# Editing an antibody Fv against acyl carrier protein

The binder covered a largely acidic surface of helices and loops on a gammaproteobacterial acyl carrier protein, with hydrophobic and basic side chains among the carboxylates. No experiment stands behind these structures or binding outcomes; all are predictions.

Target sequence: MAHTKQEILDHINGVLVDLFEIEEEKLVPEAKLYDDLDIDSIDTIDLLIELKKFVGRDIDADAFIDARTIGEVADVIHKM

Starting Fv: VH: EVQLVESGGGLVQPGGSLRLSCAASGFTFSNFTMSWVRQAPGKGLEWVSLIGLTGSAIYYADSVKGRFTISRDNSKNTLYLQMNSLRAEDTAVYYCARERRYKGGSGFDVWGQGTLVTVSS VL: DIQMTQSPSSLSASVGDRVTITCQASQDIGDRLNWYQQKPGKAPKLLIYDATSLQTGVPSRFSGSGSGTDFTFTISSLQPEDIATYYCQQNKGGTSTFGQGTKVEIK

Modelled complex:
Amino acid sequence: MAHTKQEILDHINGVLVDLFEIEEEKLVPEAKLYDDLDIDSIDTIDLLIELKKFVGRDIDADAFIDARTIGEVADVIHKM
Amino acid sequence: EVQLVESGGGLVQPGGSLRLSCAASGFTFSNFTMSWVRQAPGKGLEWVSLIGLTGSAIYYADSVKGRFTISRDNSKNTLYLQMNSLRAEDTAVYYCARERRYKGGSGFDVWGQGTLVTVSS
Amino acid sequence: DIQMTQSPSSLSASVGDRVTITCQASQDIGDRLNWYQQKPGKAPKLLIYDATSLQTGVPSRFSGSGSGTDFTFTISSLQPEDIATYYCQQNKGGTSTFGQGTKVEIK
Repeated sequence: MAHTKQEILDHINGVLVDLFEIEEEKLVPEAKLYDDLDIDSIDTIDLLIELKKFVGRDIDADAFIDARTIGEVADVIHKM
Repeated sequence: EVQLVESGGGLVQPGGSLRLSCAASGFTFSNFTMSWVRQAPGKGLEWVSLIGLTGSAIYYADSVKGRFTISRDNSKNTLYLQMNSLRAEDTAVYYCARERRYKGGSGFDVWGQGTLVTVSS
Repeated sequence: DIQMTQSPSSLSASVGDRVTITCQASQDIGDRLNWYQQKPGKAPKLLIYDATSLQTGVPSRFSGSGSGTDFTFTISSLQPEDIATYYCQQNKGGTSTFGQGTKVEIK
């Protein structure tokens, strides 16, 4: 099933608030996961697990090799 | 301590092959994108190849495409570069380099000491 | 196929001088530009990543600015230990390109 970019963004932002306790006002598409949101390697694994649940299939971490921001992560998922 | 150690360099004739290894220690190797970067004597830096965390994403410089193969074995914390059909212009010090992508900023933040490859008759 | 034009190729300055090096990309690379220092016989050292971010342990006299195609690296007050060759590097996507380097010397 295809998701809109906005549905994907809403899901990512929900995970970031609920699982990583990140303030909603920081959650803009251009926010960098590490530099702006302080997402580390453990958080990245947890985020990937949640994205797999949302997409409903296995996701290779290398799909995100050029994704640094919320918007870029959403773009990768949207093109799947 | 975080460390990268290259090995496998040496003297080889044109048309020959070499396999470089890079042993990683002091960090979780499978969390990092890895690259090979080379430097010919007296020259600037030239990026050679990059491999993603799982080995599914692989990229090469045009100058080596079709001749070099990058690979990694995450169970052995080792990066490899198979170099075939070597040419004189491949003569360089070859560095192994670590990069954090979306988890910690980009750029090559850890480098090995380099291993010299000399391609000469 | 992104080309990086770095200038100048070399420069000579006095201790305490402000030093500026530029890189220009052949197409828009956003902030995907890094700066390295290399001393003779040594591996390069990352100074600035993502155009403006200072790598851990790097002195604050080093800085970077710019986005898109035009990038600047600055040493606010040149020190004797800053004698080195400096390289910019773009890494947009999975491929990468280094500038040709700038050799910095003390007068």

Numbering is sequential along each chain.

## 1. Heavy-chain K103D

Heavy-chain Lys103, in CDR-H3, only grazed target Tyr34, Ser41 and Thr44. With K103D in place, the binder was predicted to outperform the starting design, and the edit was kept. Asp103 lay against Tyr34 and formed a backbone-to-backbone hydrogen bond with it, so removing the lysine may have let the loop settle closer.

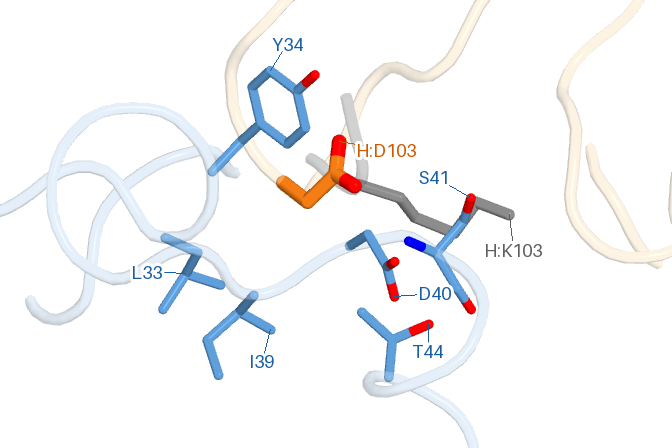
Heavy-chain K103D near target Tyr34, Ser41 and Thr44, with the old side chain gray, the new one orange and target residues blue. Dashes in these pictures mark polar contacts in a single prediction; only those that persist from model to model count as bonds in the text.

## 2. Heavy-chain R101L

R101L replaced a heavy-chain arginine that touched target Ile65 and paired with Asp66. No net effect on predicted binding followed, and the edit was dropped. Leu101 met target Tyr34, heavy-chain Arg100 gained a salt bridge to target Asp35, and heavy-chain Asp103 lost its backbone bond. Gains and losses apparently balanced.

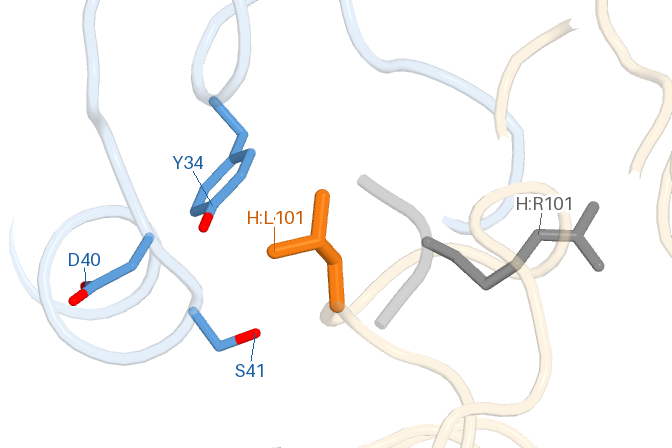
Heavy-chain R101L near target Tyr34, Asp40 and Ser41, with the old binder laid onto the new pose.

## 3. Heavy-chain S56D + Y102D

Heavy-chain Ser56 hydrogen-bonded to target Asp60 and Asp62, while heavy-chain Tyr102 rested on target Thr44 and Phe64. After S56D + Y102D, the binder showed a large loss in predicted affinity relative to the best design so far. No reliable complex emerged. Repulsion from the acidic surface was plausible, but neither edit was tested alone.

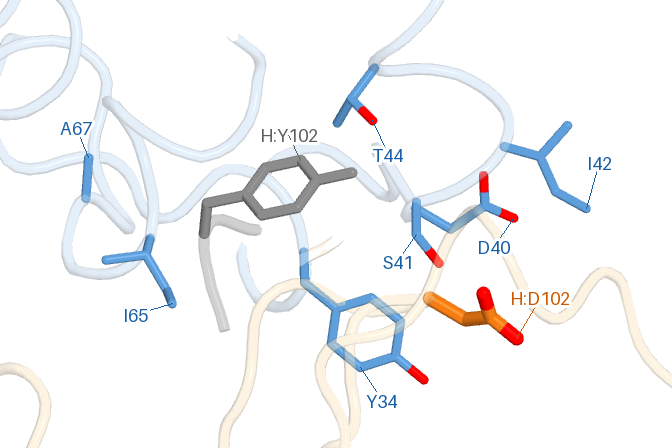
Heavy-chain Y102D laid onto the earlier pose, near target Tyr34, Thr44 and Ile65.

## 4. Heavy-chain G104D + light-chain R32K

Heavy-chain Gly104 brushed target Tyr34 and Arg68. Light-chain Arg32 formed salt bridges with target Asp66 and Glu72, bonded to the Asp66 backbone and lay against Arg68. Predicted affinity after both edits was greatly reduced. The binder could not be placed with confidence, leaving no contacts to explain the loss.

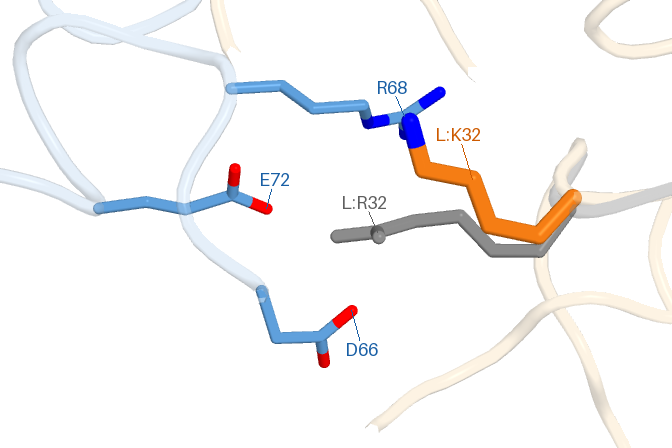
Light-chain R32K laid onto the earlier pose, near target Asp66, Arg68 and Glu72.

## 5. Heavy-chain R101L + light-chain R32Y

Both replaced arginines paired with target Asp66, the light-chain one also with Glu72. With these edits in place, the binder was predicted to underperform the best design so far. Light-chain Tyr32 hydrogen-bonded to target Glu72 and the Asp66 backbone but could form no salt bridges. Since R101L alone had been neutral, R32Y was the likelier cause.

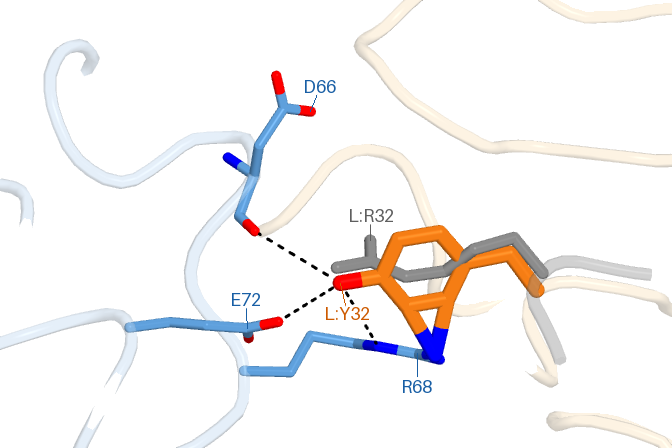
Light-chain R32Y beside target Asp66, Arg68 and Glu72.

## 6. Heavy-chain G52L

G52L changed a CDR-H2 glycine that lightly touched target Asp62 and Ile65. Severe impairment of predicted binding followed. There was no dependable pose, though a side chain here may have crowded the loop that held Asp62.

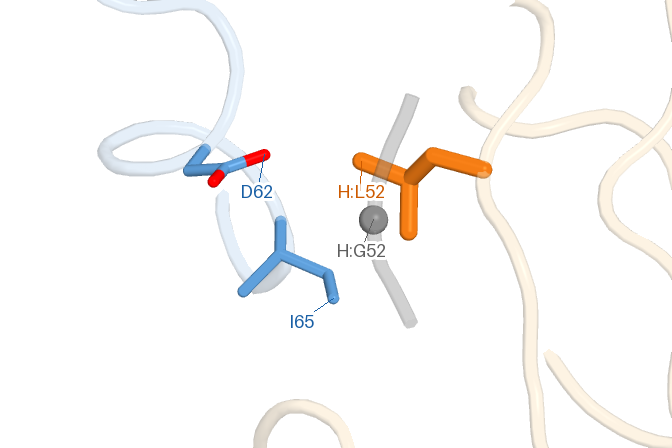
Heavy-chain G52L beside target Asp62 and Ile65.

## 7. Heavy-chain T54L + R100Q

Heavy-chain Thr54 hydrogen-bonded to target Asp60 and Asp62, and heavy-chain Arg100 leaned on target Tyr34. After the edits, computed affinity fell far below that of the best design so far. Leu54 kept only a backbone bond to Asp62, and Gln100 made no lasting contact. Losing the threonine hydroxyl probably mattered, although CDR-H3 lost contacts too.

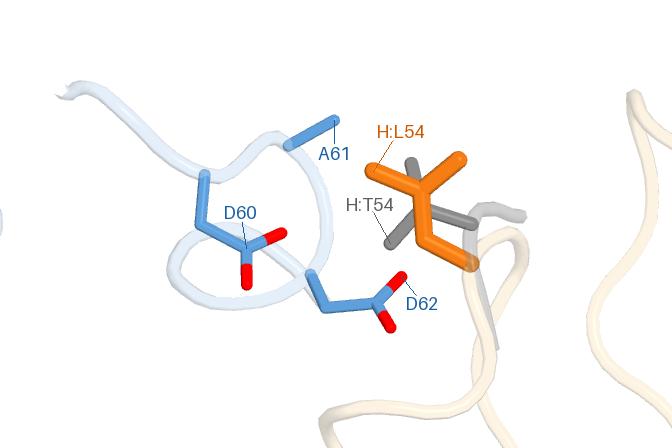
Heavy-chain T54L beside target Asp60, Ala61 and Asp62.

## 8. Light-chain R32K

This candidate changed only the light-chain arginine bridging target Asp66 and Glu72. Predicted affinity after R32K was reduced. Lys32 stayed beside the like-charged target Arg68 but lost both salt bridges and the bond to the Asp66 backbone. Positive charge apparently could not replace arginine's reach and multiple donors. The steeper fall in candidate 4 suggested that G104D had carried its own cost.

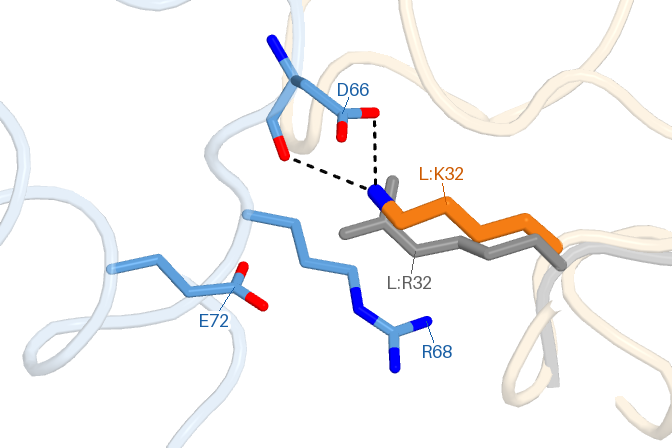
Light-chain R32K beside target Asp66, Arg68 and Glu72.

## 9. Heavy-chain G52R

Heavy-chain Gly52 made only glancing contact with target Asp62 and Ile65. With G52R in place, the modelled binder fell far short of the best design so far. No trustworthy pose was found. Arginine fared like leucine despite a charge complementary to Asp62, suggesting a lack of room.

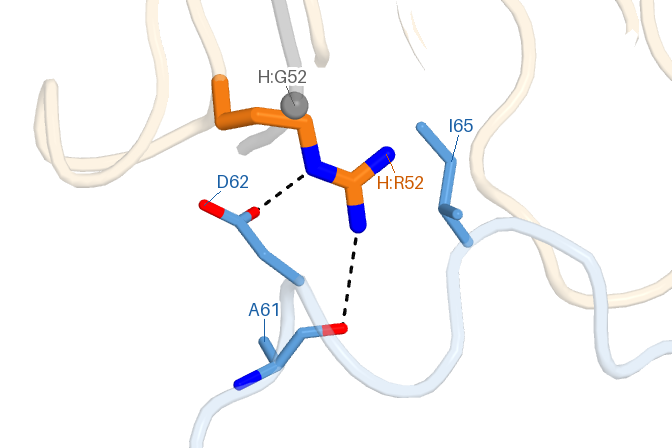
Heavy-chain G52R beside target Ala61, Asp62 and Ile65.

## 10. Heavy-chain E99R + Y102M

These edits changed heavy-chain Glu99, which had no stable target contact, and Tyr102, which rested on target Thr44 and Phe64. Enhanced predicted binding followed, and both were carried forward. Arg99 touched target Ile65 and hydrogen-bonded to its backbone, while Met102 lay against target Ser41 and Thr44. Heavy-chain Arg100 also paired with target Asp35. The charge reversal plausibly suited the acidic surface, but neither edit was isolated.

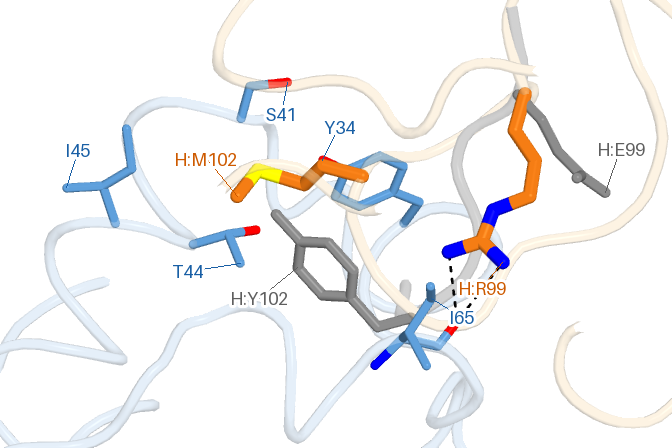
Heavy-chain E99R + Y102M near target Ser41, Thr44 and Ile65, with the old binder laid onto the new pose.

## 11. Heavy-chain G104R + light-chain R32K

Heavy-chain Gly104 now made backbone-to-backbone bonds with target Ile65 and Ala67, and light-chain Arg32 still bridged target Asp66 and Glu72. After the edits, the binder showed a large predicted loss in affinity against the best design so far. Arg104 met target Tyr34 without those backbone bonds, and Lys32 merely touched Asp66. Both losses probably contributed.

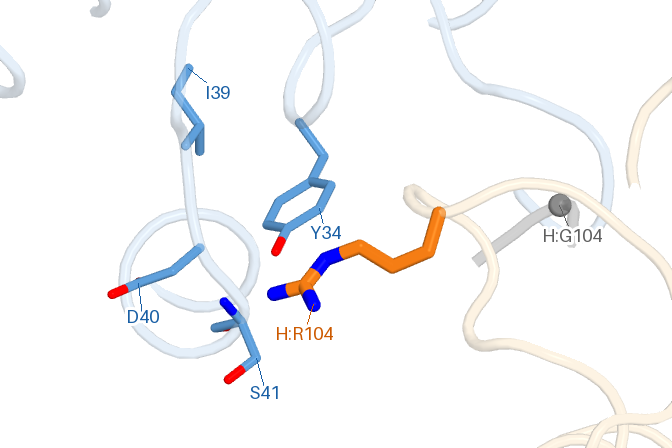
Heavy-chain G104R near target Tyr34, Asp40 and Ser41, with the old binder laid onto the new pose.

## 12. Heavy-chain L50T + T54E

Heavy-chain Leu50 sat against target Ile65, while heavy-chain Thr54 bonded to target Asp60 and Asp62. Expected affinity after L50T + T54E was sharply reduced. Thr50 scarcely reached Ile65, and Glu54 retained only the backbone bond to Asp62. Like leucine earlier, glutamate lacked the hydroxyl; repulsion and looser packing around Ile65 may have added to the cost.

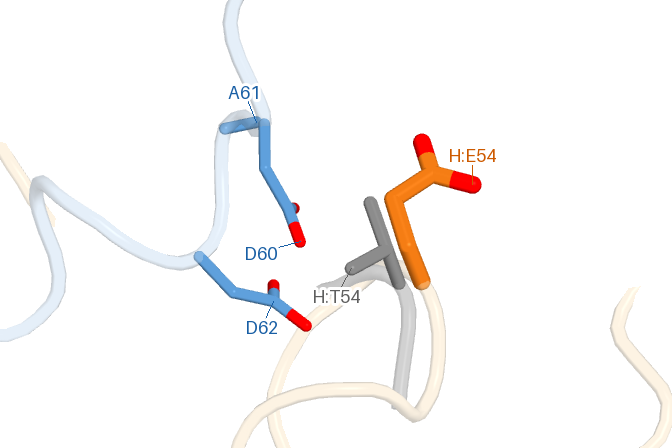
Heavy-chain T54E beside target Asp60, Ala61 and Asp62.

## 13. Heavy-chain A57T

Heavy-chain Ala57 touched target Asp62 and Ile65 and bonded to Asp62 through its backbone. With A57T in place, the binder was predicted to underperform the best design so far. Thr57 kept those contacts, so they did not explain the result. Its branched side chain may have nudged the loop, since neighbouring Thr54 and Ser56 lost some packing.

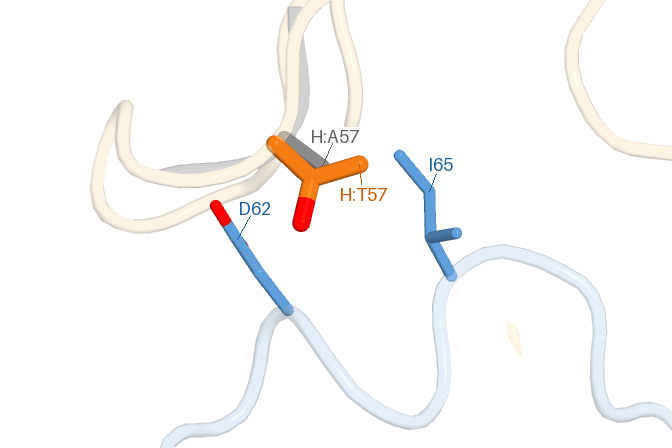
Heavy-chain A57T beside target Asp62 and Ile65.

## 14. Heavy-chain N31G + D103Y

This candidate changed heavy-chain Asn31, which touched target Ser41, and heavy-chain Asp103, which by now only skimmed target Leu33, Phe64 and nearby residues. Predicted binding was enhanced, and both edits were kept. Gly31 made no steady contact, whereas Tyr103 nestled among target Leu33, Thr44, Leu47, Phe64, Ala67 and Val73. Filling this mostly hydrophobic pocket was a likely reason, although a contribution from N31G could not be excluded.

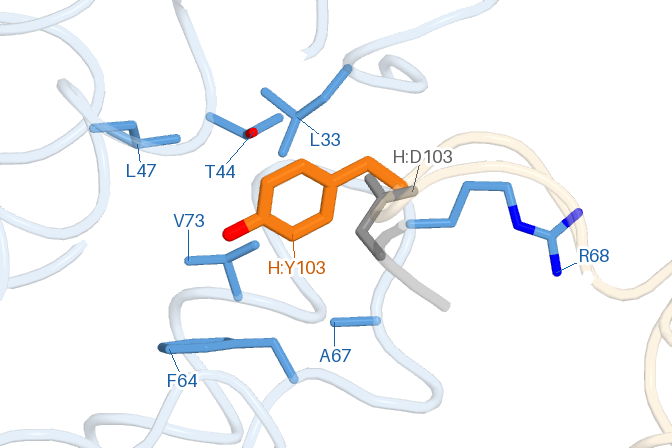
Heavy-chain D103Y among target Leu33, Thr44, Leu47, Phe64, Ala67 and Val73.

## 15. Heavy-chain L53P + G104R

Heavy-chain Leu53 bonded through its backbone to target Asp62, and heavy-chain Gly104 now just grazed target Tyr34. After L53P + G104R, predicted affinity was far below that of the best design so far. Pro53, which has no amide hydrogen, lost the bond. Arg104 lay against Tyr34, and heavy-chain Tyr103 lost contact with target Leu47. Either disturbance could have been responsible.

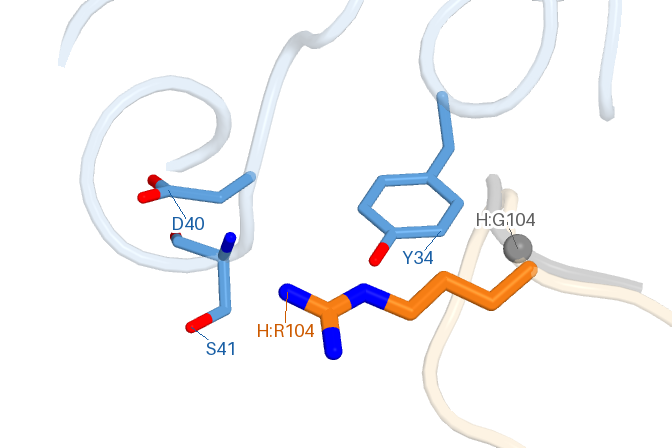
Heavy-chain G104R beside target Tyr34, Asp40 and Ser41.

## 16. Heavy-chain G105D + light-chain G93L

Heavy-chain Gly105 brushed target Arg68, and light-chain Gly93 made a backbone hydrogen bond to target Asp66. Computed affinity after both edits was greatly reduced. Asp105 sat near the like-charged target Asp35, and Leu93 lost the bond to Asp66. Repulsion and the missing bond may both have counted.

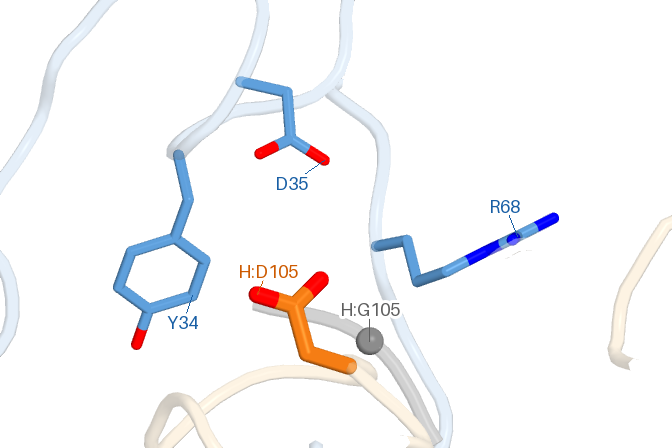
Heavy-chain G105D beside target Tyr34, Asp35 and Arg68.

## The final design

Candidate 14 was the best overall, carrying heavy-chain N31G + E99R + Y102M + K103Y relative to the start. It was predicted to bind far better than the starting Fv, with a confidently modelled interface.

Final Fv: VH: EVQLVESGGGLVQPGGSLRLSCAASGFTFSGFTMSWVRQAPGKGLEWVSLIGLTGSAIYYADSVKGRFTISRDNSKNTLYLQMNSLRAEDTAVYYCARRRRMYGGSGFDVWGQGTLVTVSS VL: DIQMTQSPSSLSASVGDRVTITCQASQDIGDRLNWYQQKPGKAPKLLIYDATSLQTGVPSRFSGSGSGTDFTFTISSLQPEDIATYYCQQNKGGTSTFGQGTKVEIK

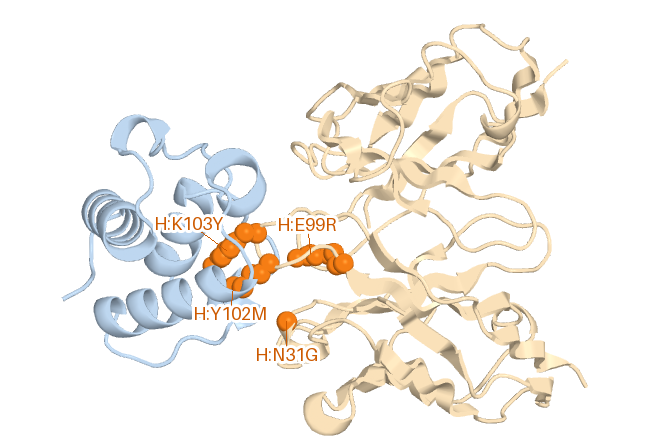
The final complex, with the target pale blue, the binder pale orange and side chains that differ from the start as orange spheres.

## What this target wants from a binder

In heavy-chain CDR-H3, the predictions favored an aromatic Tyr103 in the target pocket around Leu33, Leu47 and Phe64, a flexible nonpolar Met102 beside it, and Arg99 reaching the backbone of target Ile65. Each arrived with another edit, so their individual shares remained uncertain. Heavy-chain position 101 tolerated leucine.

They also favored preserving two polar anchors. Heavy-chain residues 53 to 57 held target Asp62 through backbone bonds, and did best with glycine at 52, the threonine hydroxyl at 54 and a small alanine at 57. Light-chain Arg32 engaged target Asp66 and Glu72 better than lysine or tyrosine did.

The predictions argued against bulk at heavy-chain 52 or 57. On the less certain evidence of paired edits, they also disfavored proline at heavy-chain 53, acidic side chains at heavy-chain 54, 56, 102 or 105, and replacing heavy-chain Gly104 or light-chain Gly93.